Minibinder mutations against a Bacillaceae sigma-70 factor

The target was the DNA-directed RNA polymerase sigma-70 factor from Bacillaceae.

Target sequence: MEEKKVRRAKKGDDKAFQELIEEEKNKLYRMAYIYVKNEDDALDIVQDTIYKAFISIKKLKEPRYFSTWLTRILIHSALDYMKKKNKVVPFEDMGDFPNSQHIRVEDELDLGEAIERLDPHYKTAIILRYYHDLPIKEIAALLKCPQGTVKTRIHRAIQQLKTDLERGESDERFI

Starting minibinder: MRREDLEGLSIEEQIRKQLEYRFSPRSPAAEYVARTSPLELIREREEWLARRARGEGRPPPRWR

All structures and binding effects here are model predictions, and experiments might show otherwise.

The first mutant, Ala29 to Pro with Glu46 to Ala, was predicted to be deleterious. Ala29 had rested against target Tyr29 and made a backbone hydrogen bond to target Glu39. Proline, which has no amide hydrogen, lost both interactions, though it still touched Glu39 and reached target Leu43. Ala46 kept little of the glutamate's contact with target Tyr51, so either mutation could have been responsible.

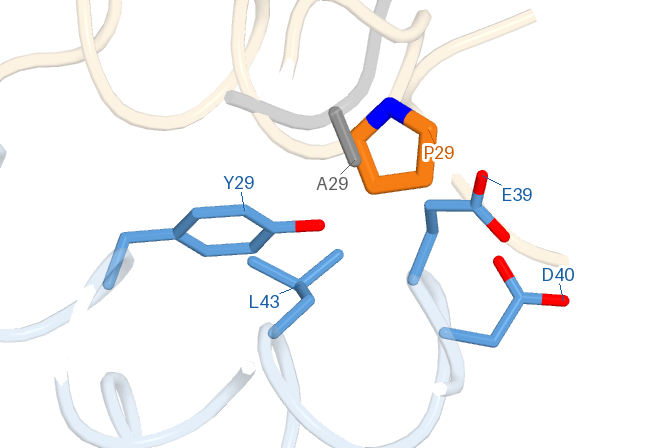
Ala29 to Pro near target Tyr29, Glu39, Asp40 and Leu43, with the old side chain gray, the new one orange and target residues blue. In every panel, a dashed line is a polar contact in that particular model; the text goes by what most predictions agree on, which may be fewer bonds.

Ile15 to Ser with Glu46 to Ile was also predicted to be deleterious. Ile15, in the binder's first helix, had packed against target Tyr130 and Leu161, whereas the small, polar serine only grazed target Leu111, Ile115 and Leu161. Ile46 stayed on target Tyr51, which made the underfilled hydrophobic site at position 15 the likelier cause.

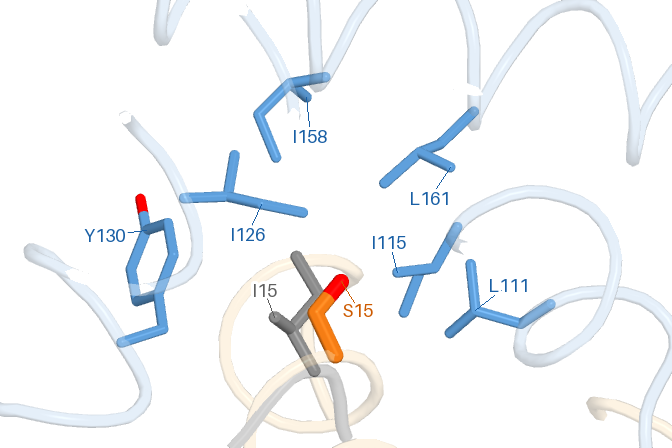
Ile15 to Ser among target Leu111, Ile115, Tyr130 and Leu161.

Glu4 to Gln with Glu20 to Asp was predicted to be neutral, and the parent was retained. Neither residue at position 4 made lasting contact with the target, and both acids at position 20 just brushed target Tyr131.

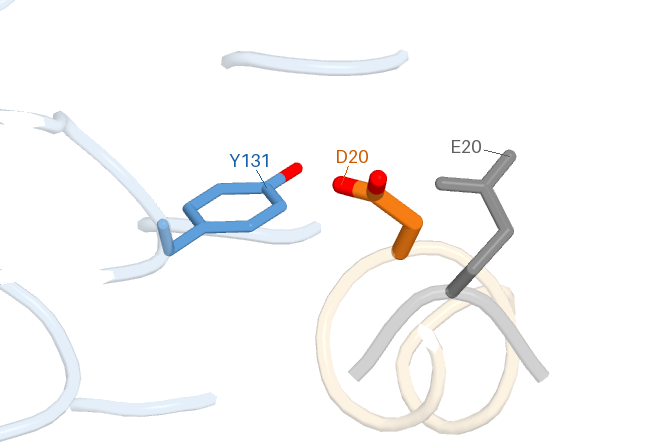
Glu20 to Asp beside target Tyr131.

A neutral result was also predicted for Leu19 to Lys with Ala34 to Asn. Lys19 gave up the leucine's packing against target Ile127 and Tyr130, but stayed on target Tyr131 and hydrogen-bonded to its backbone. Asn34 kept a backbone bond to target Lys25 and added a hydrogen bond to target Asn26. The new bonds may have offset the lost packing. Neither mutation was kept.

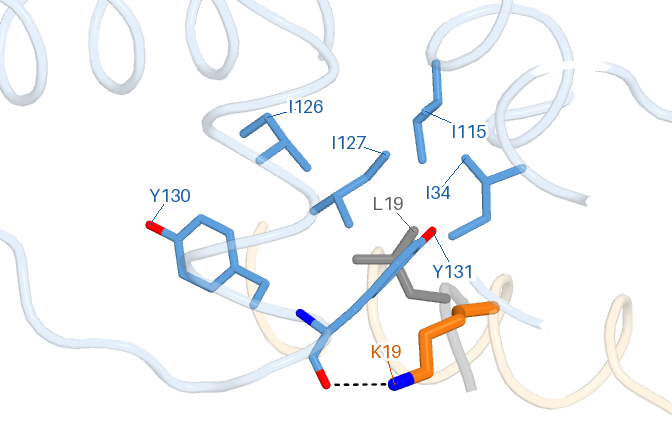
Leu19 to Lys near target Ile127, Tyr130 and Tyr131.

Arg45 to Tyr with Trp48 to Lys, both in the binder's third helix, was predicted to be beneficial, and this mutant became the parent. Tyr45 lay against target Gln47, Asp48 and Tyr51 as the arginine had, with a hydrogen bond to Asp48 replacing the salt bridge. Trp48 had made no stable contact, while Lys48 formed a salt bridge with target Asp44 and a hydrogen bond to Gln47. A positive charge plausibly suited this acidic face, although the two mutations were not separated.

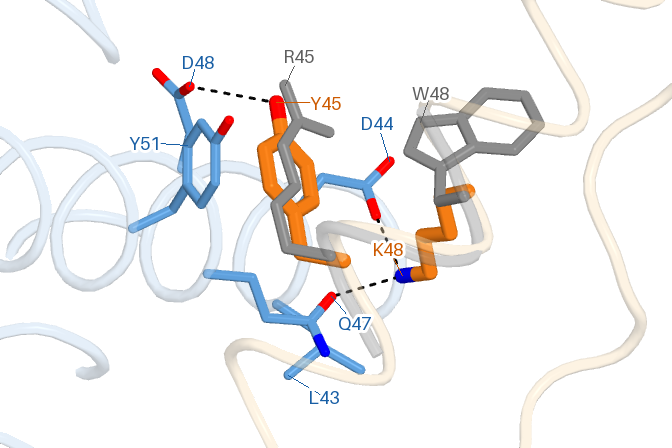
Arg45 to Tyr and Trp48 to Lys facing target Asp44, Gln47, Asp48 and Tyr51.

Ile11 to Val with Glu44 to Tyr was predicted to be deleterious. Valine, one carbon shorter, held on to target Lys162 but no longer packed against target Ile158. Tyr44 lost the glutamate's hydrogen bond to target Gln47 and hardly touched it. Both losses may have contributed.

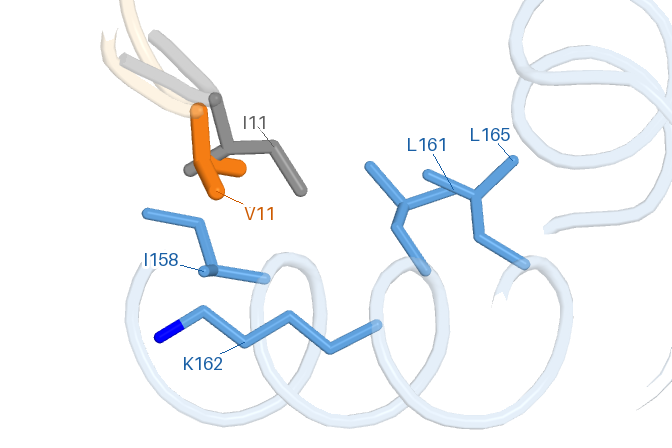
Ile11 to Val near target Ile158, Leu161, Lys162 and Leu165.

For Thr36 to Gln with Ile42 to Lys, the prediction was neutral, leaving the parent unchanged. Position 36 bonded to target Lys25 through its backbone, which glutamine preserved. Lys42 lost contact with target Ile50, but its long aliphatic stem could apparently stand in for isoleucine against target Tyr51 and Phe54.

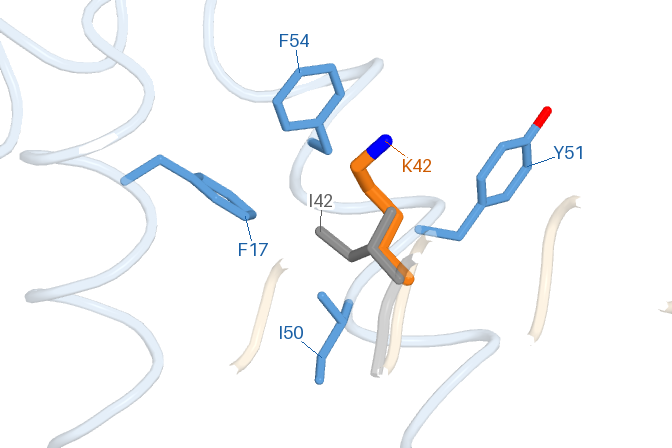
Ile42 to Lys near target Ile50, Tyr51 and Phe54.

Two loop mutations, Pro25 to Leu and Pro61 to Arg, were together predicted to be beneficial and were carried forward. Pro25 had packed against target Arg30, and Leu25 made a backbone hydrogen bond to it. Pro61 had scarcely reached target Asp40, whereas Arg61 formed a salt bridge with it, and binder Trp63 traded a hydrogen bond to Asp40 for packing on it and target Leu43. As at position 48, a basic side chain near a target acid may have helped.

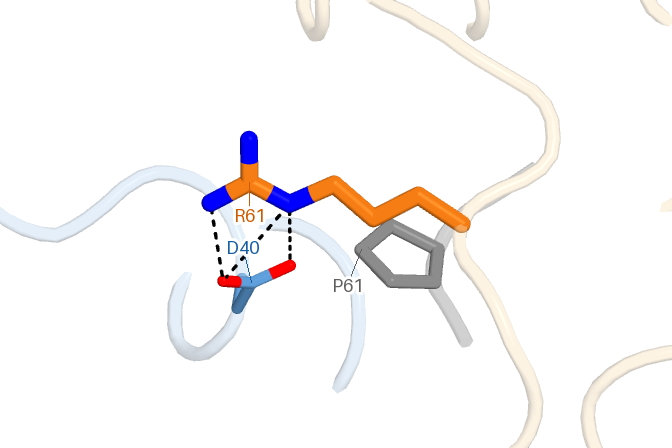
Pro61 to Arg beside target Asp40.

Ile15 to Phe with Glu46 to Phe was predicted to be strongly deleterious. Phe15 kept target Tyr130 but shifted from target Leu161 toward Ile115 and Ile126, and binder Gln18 and Leu19 lost their respective contacts with those two isoleucines. The ring may have crowded its neighbors, suggesting, with the serine result, a site that needed a medium-sized side chain. Phe46 still packed on target Tyr51, but both position 15 mutants also removed Glu46, so a cost there could not be excluded.

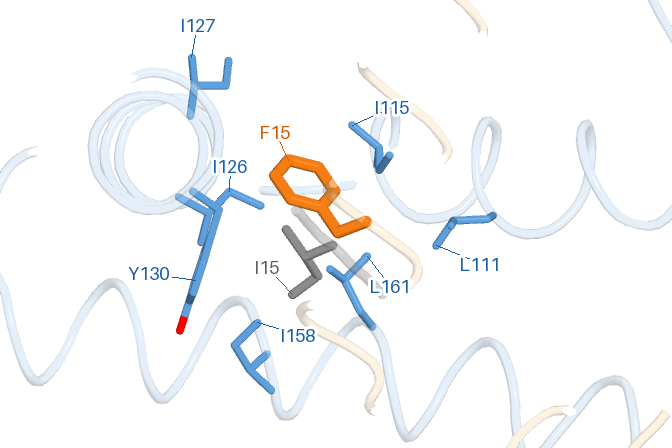
Ile15 to Phe among target Ile115, Ile126, Tyr130 and Leu161.

Arg22 to Leu with Ala30 to Trp was predicted to be beneficial and gave the next parent. Leu22 abandoned the arginine's salt bridges to target Asp110 and Glu116, instead packing against target Ile34 and making a backbone hydrogen bond to target Arg30, while binder Phe23 and Leu25 lost their backbone bonds to that residue. In the second helix, Ala30 had touched only target Tyr29. Trp30 spread across target Asn26, Tyr29 and Arg30, with a backbone bond to Asn26. Together, the added packing seemed to outweigh the lost charge pairs.

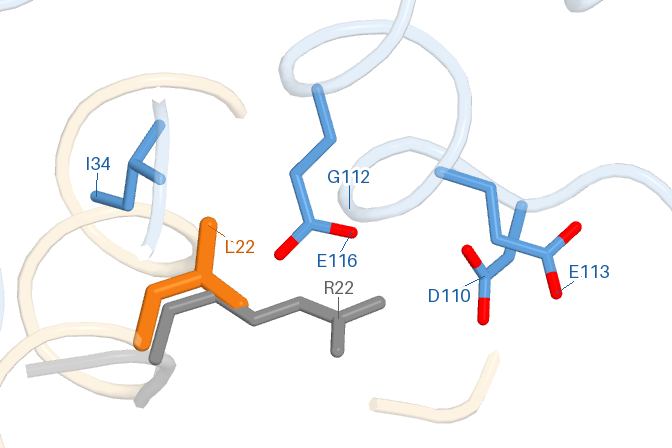
Arg22 to Leu near target Ile34, Asp110, Gly112 and Glu116.

Arg3 to Leu with Ala34 to Arg was predicted to be neutral and was not adopted. Position 3, near the binder's N-terminus, exchanged a hydrogen bond to the backbone of target Leu109 for packing against target Leu165 and Glu169, perhaps an even trade. Arg34 kept the backbone bond to target Lys25, as asparagine had.

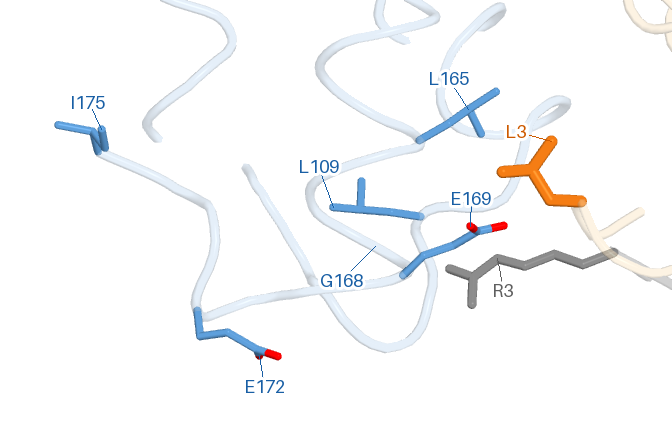
Arg3 to Leu near target Leu109, Leu165 and Glu169.

The prediction for Phe23 to Ala with Lys48 to Arg was deleterious. Phe23 had nestled among target Lys27, Arg30, Met31, Ile34, Ile127 and Tyr131, of which alanine reached only Arg30 and Tyr131. Arg48 reproduced the lysine's bonds to target Asp44 and Gln47, so the missing ring was the more probable cause.

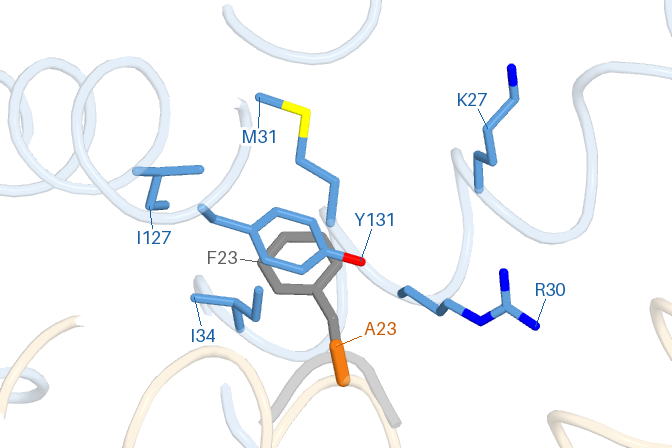
Phe23 to Ala among target Lys27, Arg30, Met31, Ile34, Ile127 and Tyr131.

Trp30 to Leu with Leu41 to Gln was likewise predicted to be deleterious. Leu30 touched the same target residues as tryptophan, but offered less surface and lacked the backbone bond to target Asn26. Gln41 still packed against and hydrogen-bonded to target Gln47, and also reached target Ile50. The smaller residue at position 30 may have been the cost, though a polar residue at 41 could have shared in it.

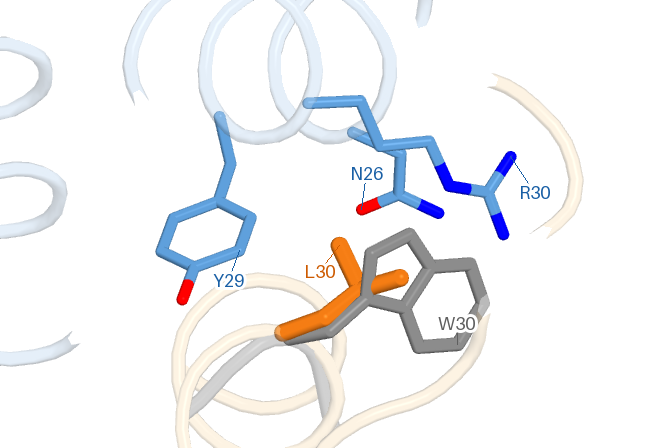
Trp30 to Leu against target Asn26, Tyr29 and Arg30.

Leu19 to Gly with Glu20 to Gln was predicted to be deleterious. In this parent, Leu19 contacted target Ile115, Ile126, Ile127, Tyr130 and Tyr131. Glycine left only a faint contact with Tyr131 and may also have destabilized the helix, unlike the long, helix-friendly lysine tolerated earlier. Gln20 lost only a marginal contact with Tyr131.

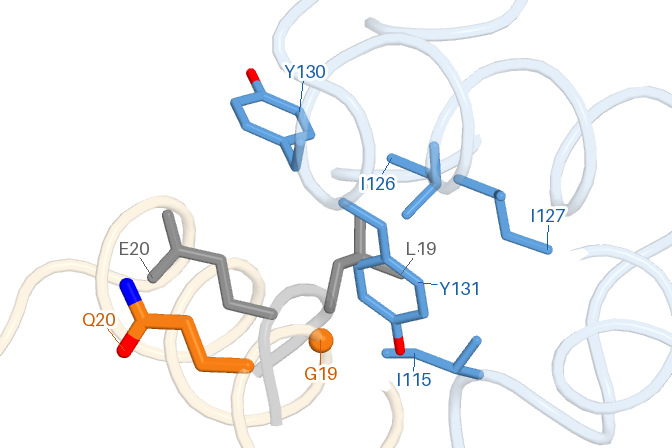
Leu19 to Gly and Glu20 to Gln near target Ile115, Ile126, Ile127, Tyr130 and Tyr131.

Combining Glu12 to Phe with Ser27 to Leu was predicted to be deleterious. Phe12 kept target Tyr130 and added target Ile158, but binder Ile11 and Arg16 lost their packing on Ile158 and Tyr130, respectively. In the loop, Leu27 packed against target Tyr33 and Glu39 but could not make the serine's hydrogen bond to Glu39. The added bulk apparently did not repay these losses.

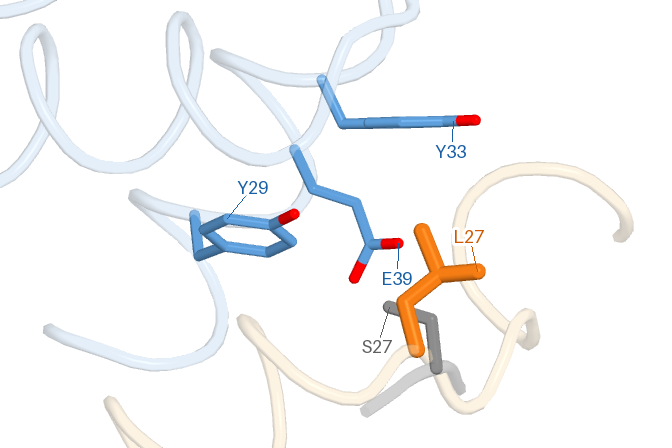
Ser27 to Leu near target Tyr29, Tyr33 and Glu39.

Phe23 to Tyr with Leu25 to Ala was predicted to be deleterious. Tyr23 gained a backbone bond to target Arg30 as binder Leu22 lost its own, and no longer packed against target Lys27 or Ile127, perhaps because its hydroxyl fitted the largely hydrophobic pocket poorly. Ala25 lost the leucine's contact with Arg30, which could also explain the result.

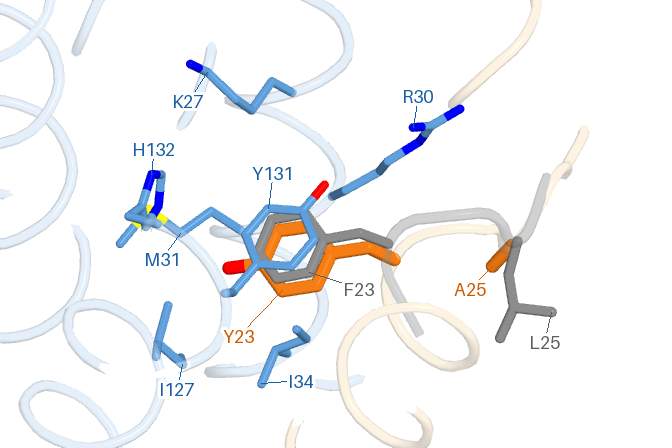
Phe23 to Tyr and Leu25 to Ala near target Lys27, Arg30, Met31, Ile34, Ile127 and Tyr131.

The best design carried Arg22 to Leu, Pro25 to Leu, Ala30 to Trp, Arg45 to Tyr, Trp48 to Lys and Pro61 to Arg. It was predicted to be a large improvement on the starting design, with a confidently modelled interface.

Final sequence: MRREDLEGLSIEEQIRKQLEYLFSLRSPAWEYVARTSPLELIREYEEKLARRARGEGRPPRRWR

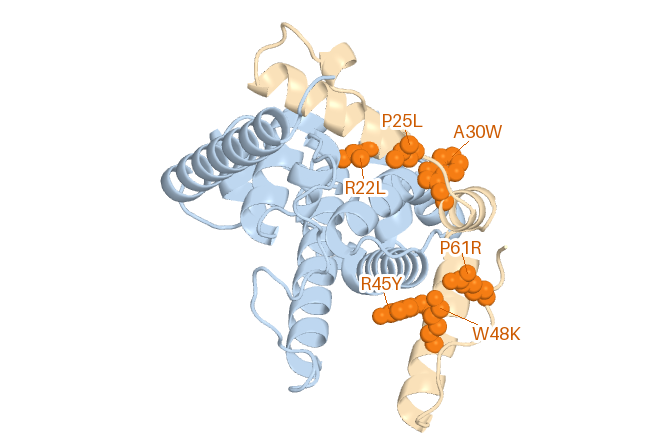
The final complex, with the target pale blue, the binder pale orange and side chains that differ from the start as orange spheres.

Although every mutation was tested as part of a pair, the predictions favored well-fitted hydrophobic side chains along the binder's first helix: isoleucine at 11 and 15, leucine at 19 and 22, and phenylalanine at 23. These covered a target surface that included Ile34, Ile127, Tyr130, Tyr131, Ile158 and Leu161. They also favored binder Leu25 and Trp30 around target Arg30, with binder Ser27 and Ala29 bonding to target Glu39. Toward the C-terminus, they favored binder Glu44 and Tyr45 against target Gln47, and basic residues at binder 48 and 61 opposite target Asp44 and Asp40. Binder positions 3, 4, 20, 34, 36 and 42 tolerated the substitutions tried. The predictions disfavored mutants that shrank the side chain at 11, 15, 19, 23 or 30, put a ring at 15, added a hydroxyl at 23, or removed the hydrogen bonds made by 27, 29 or 44.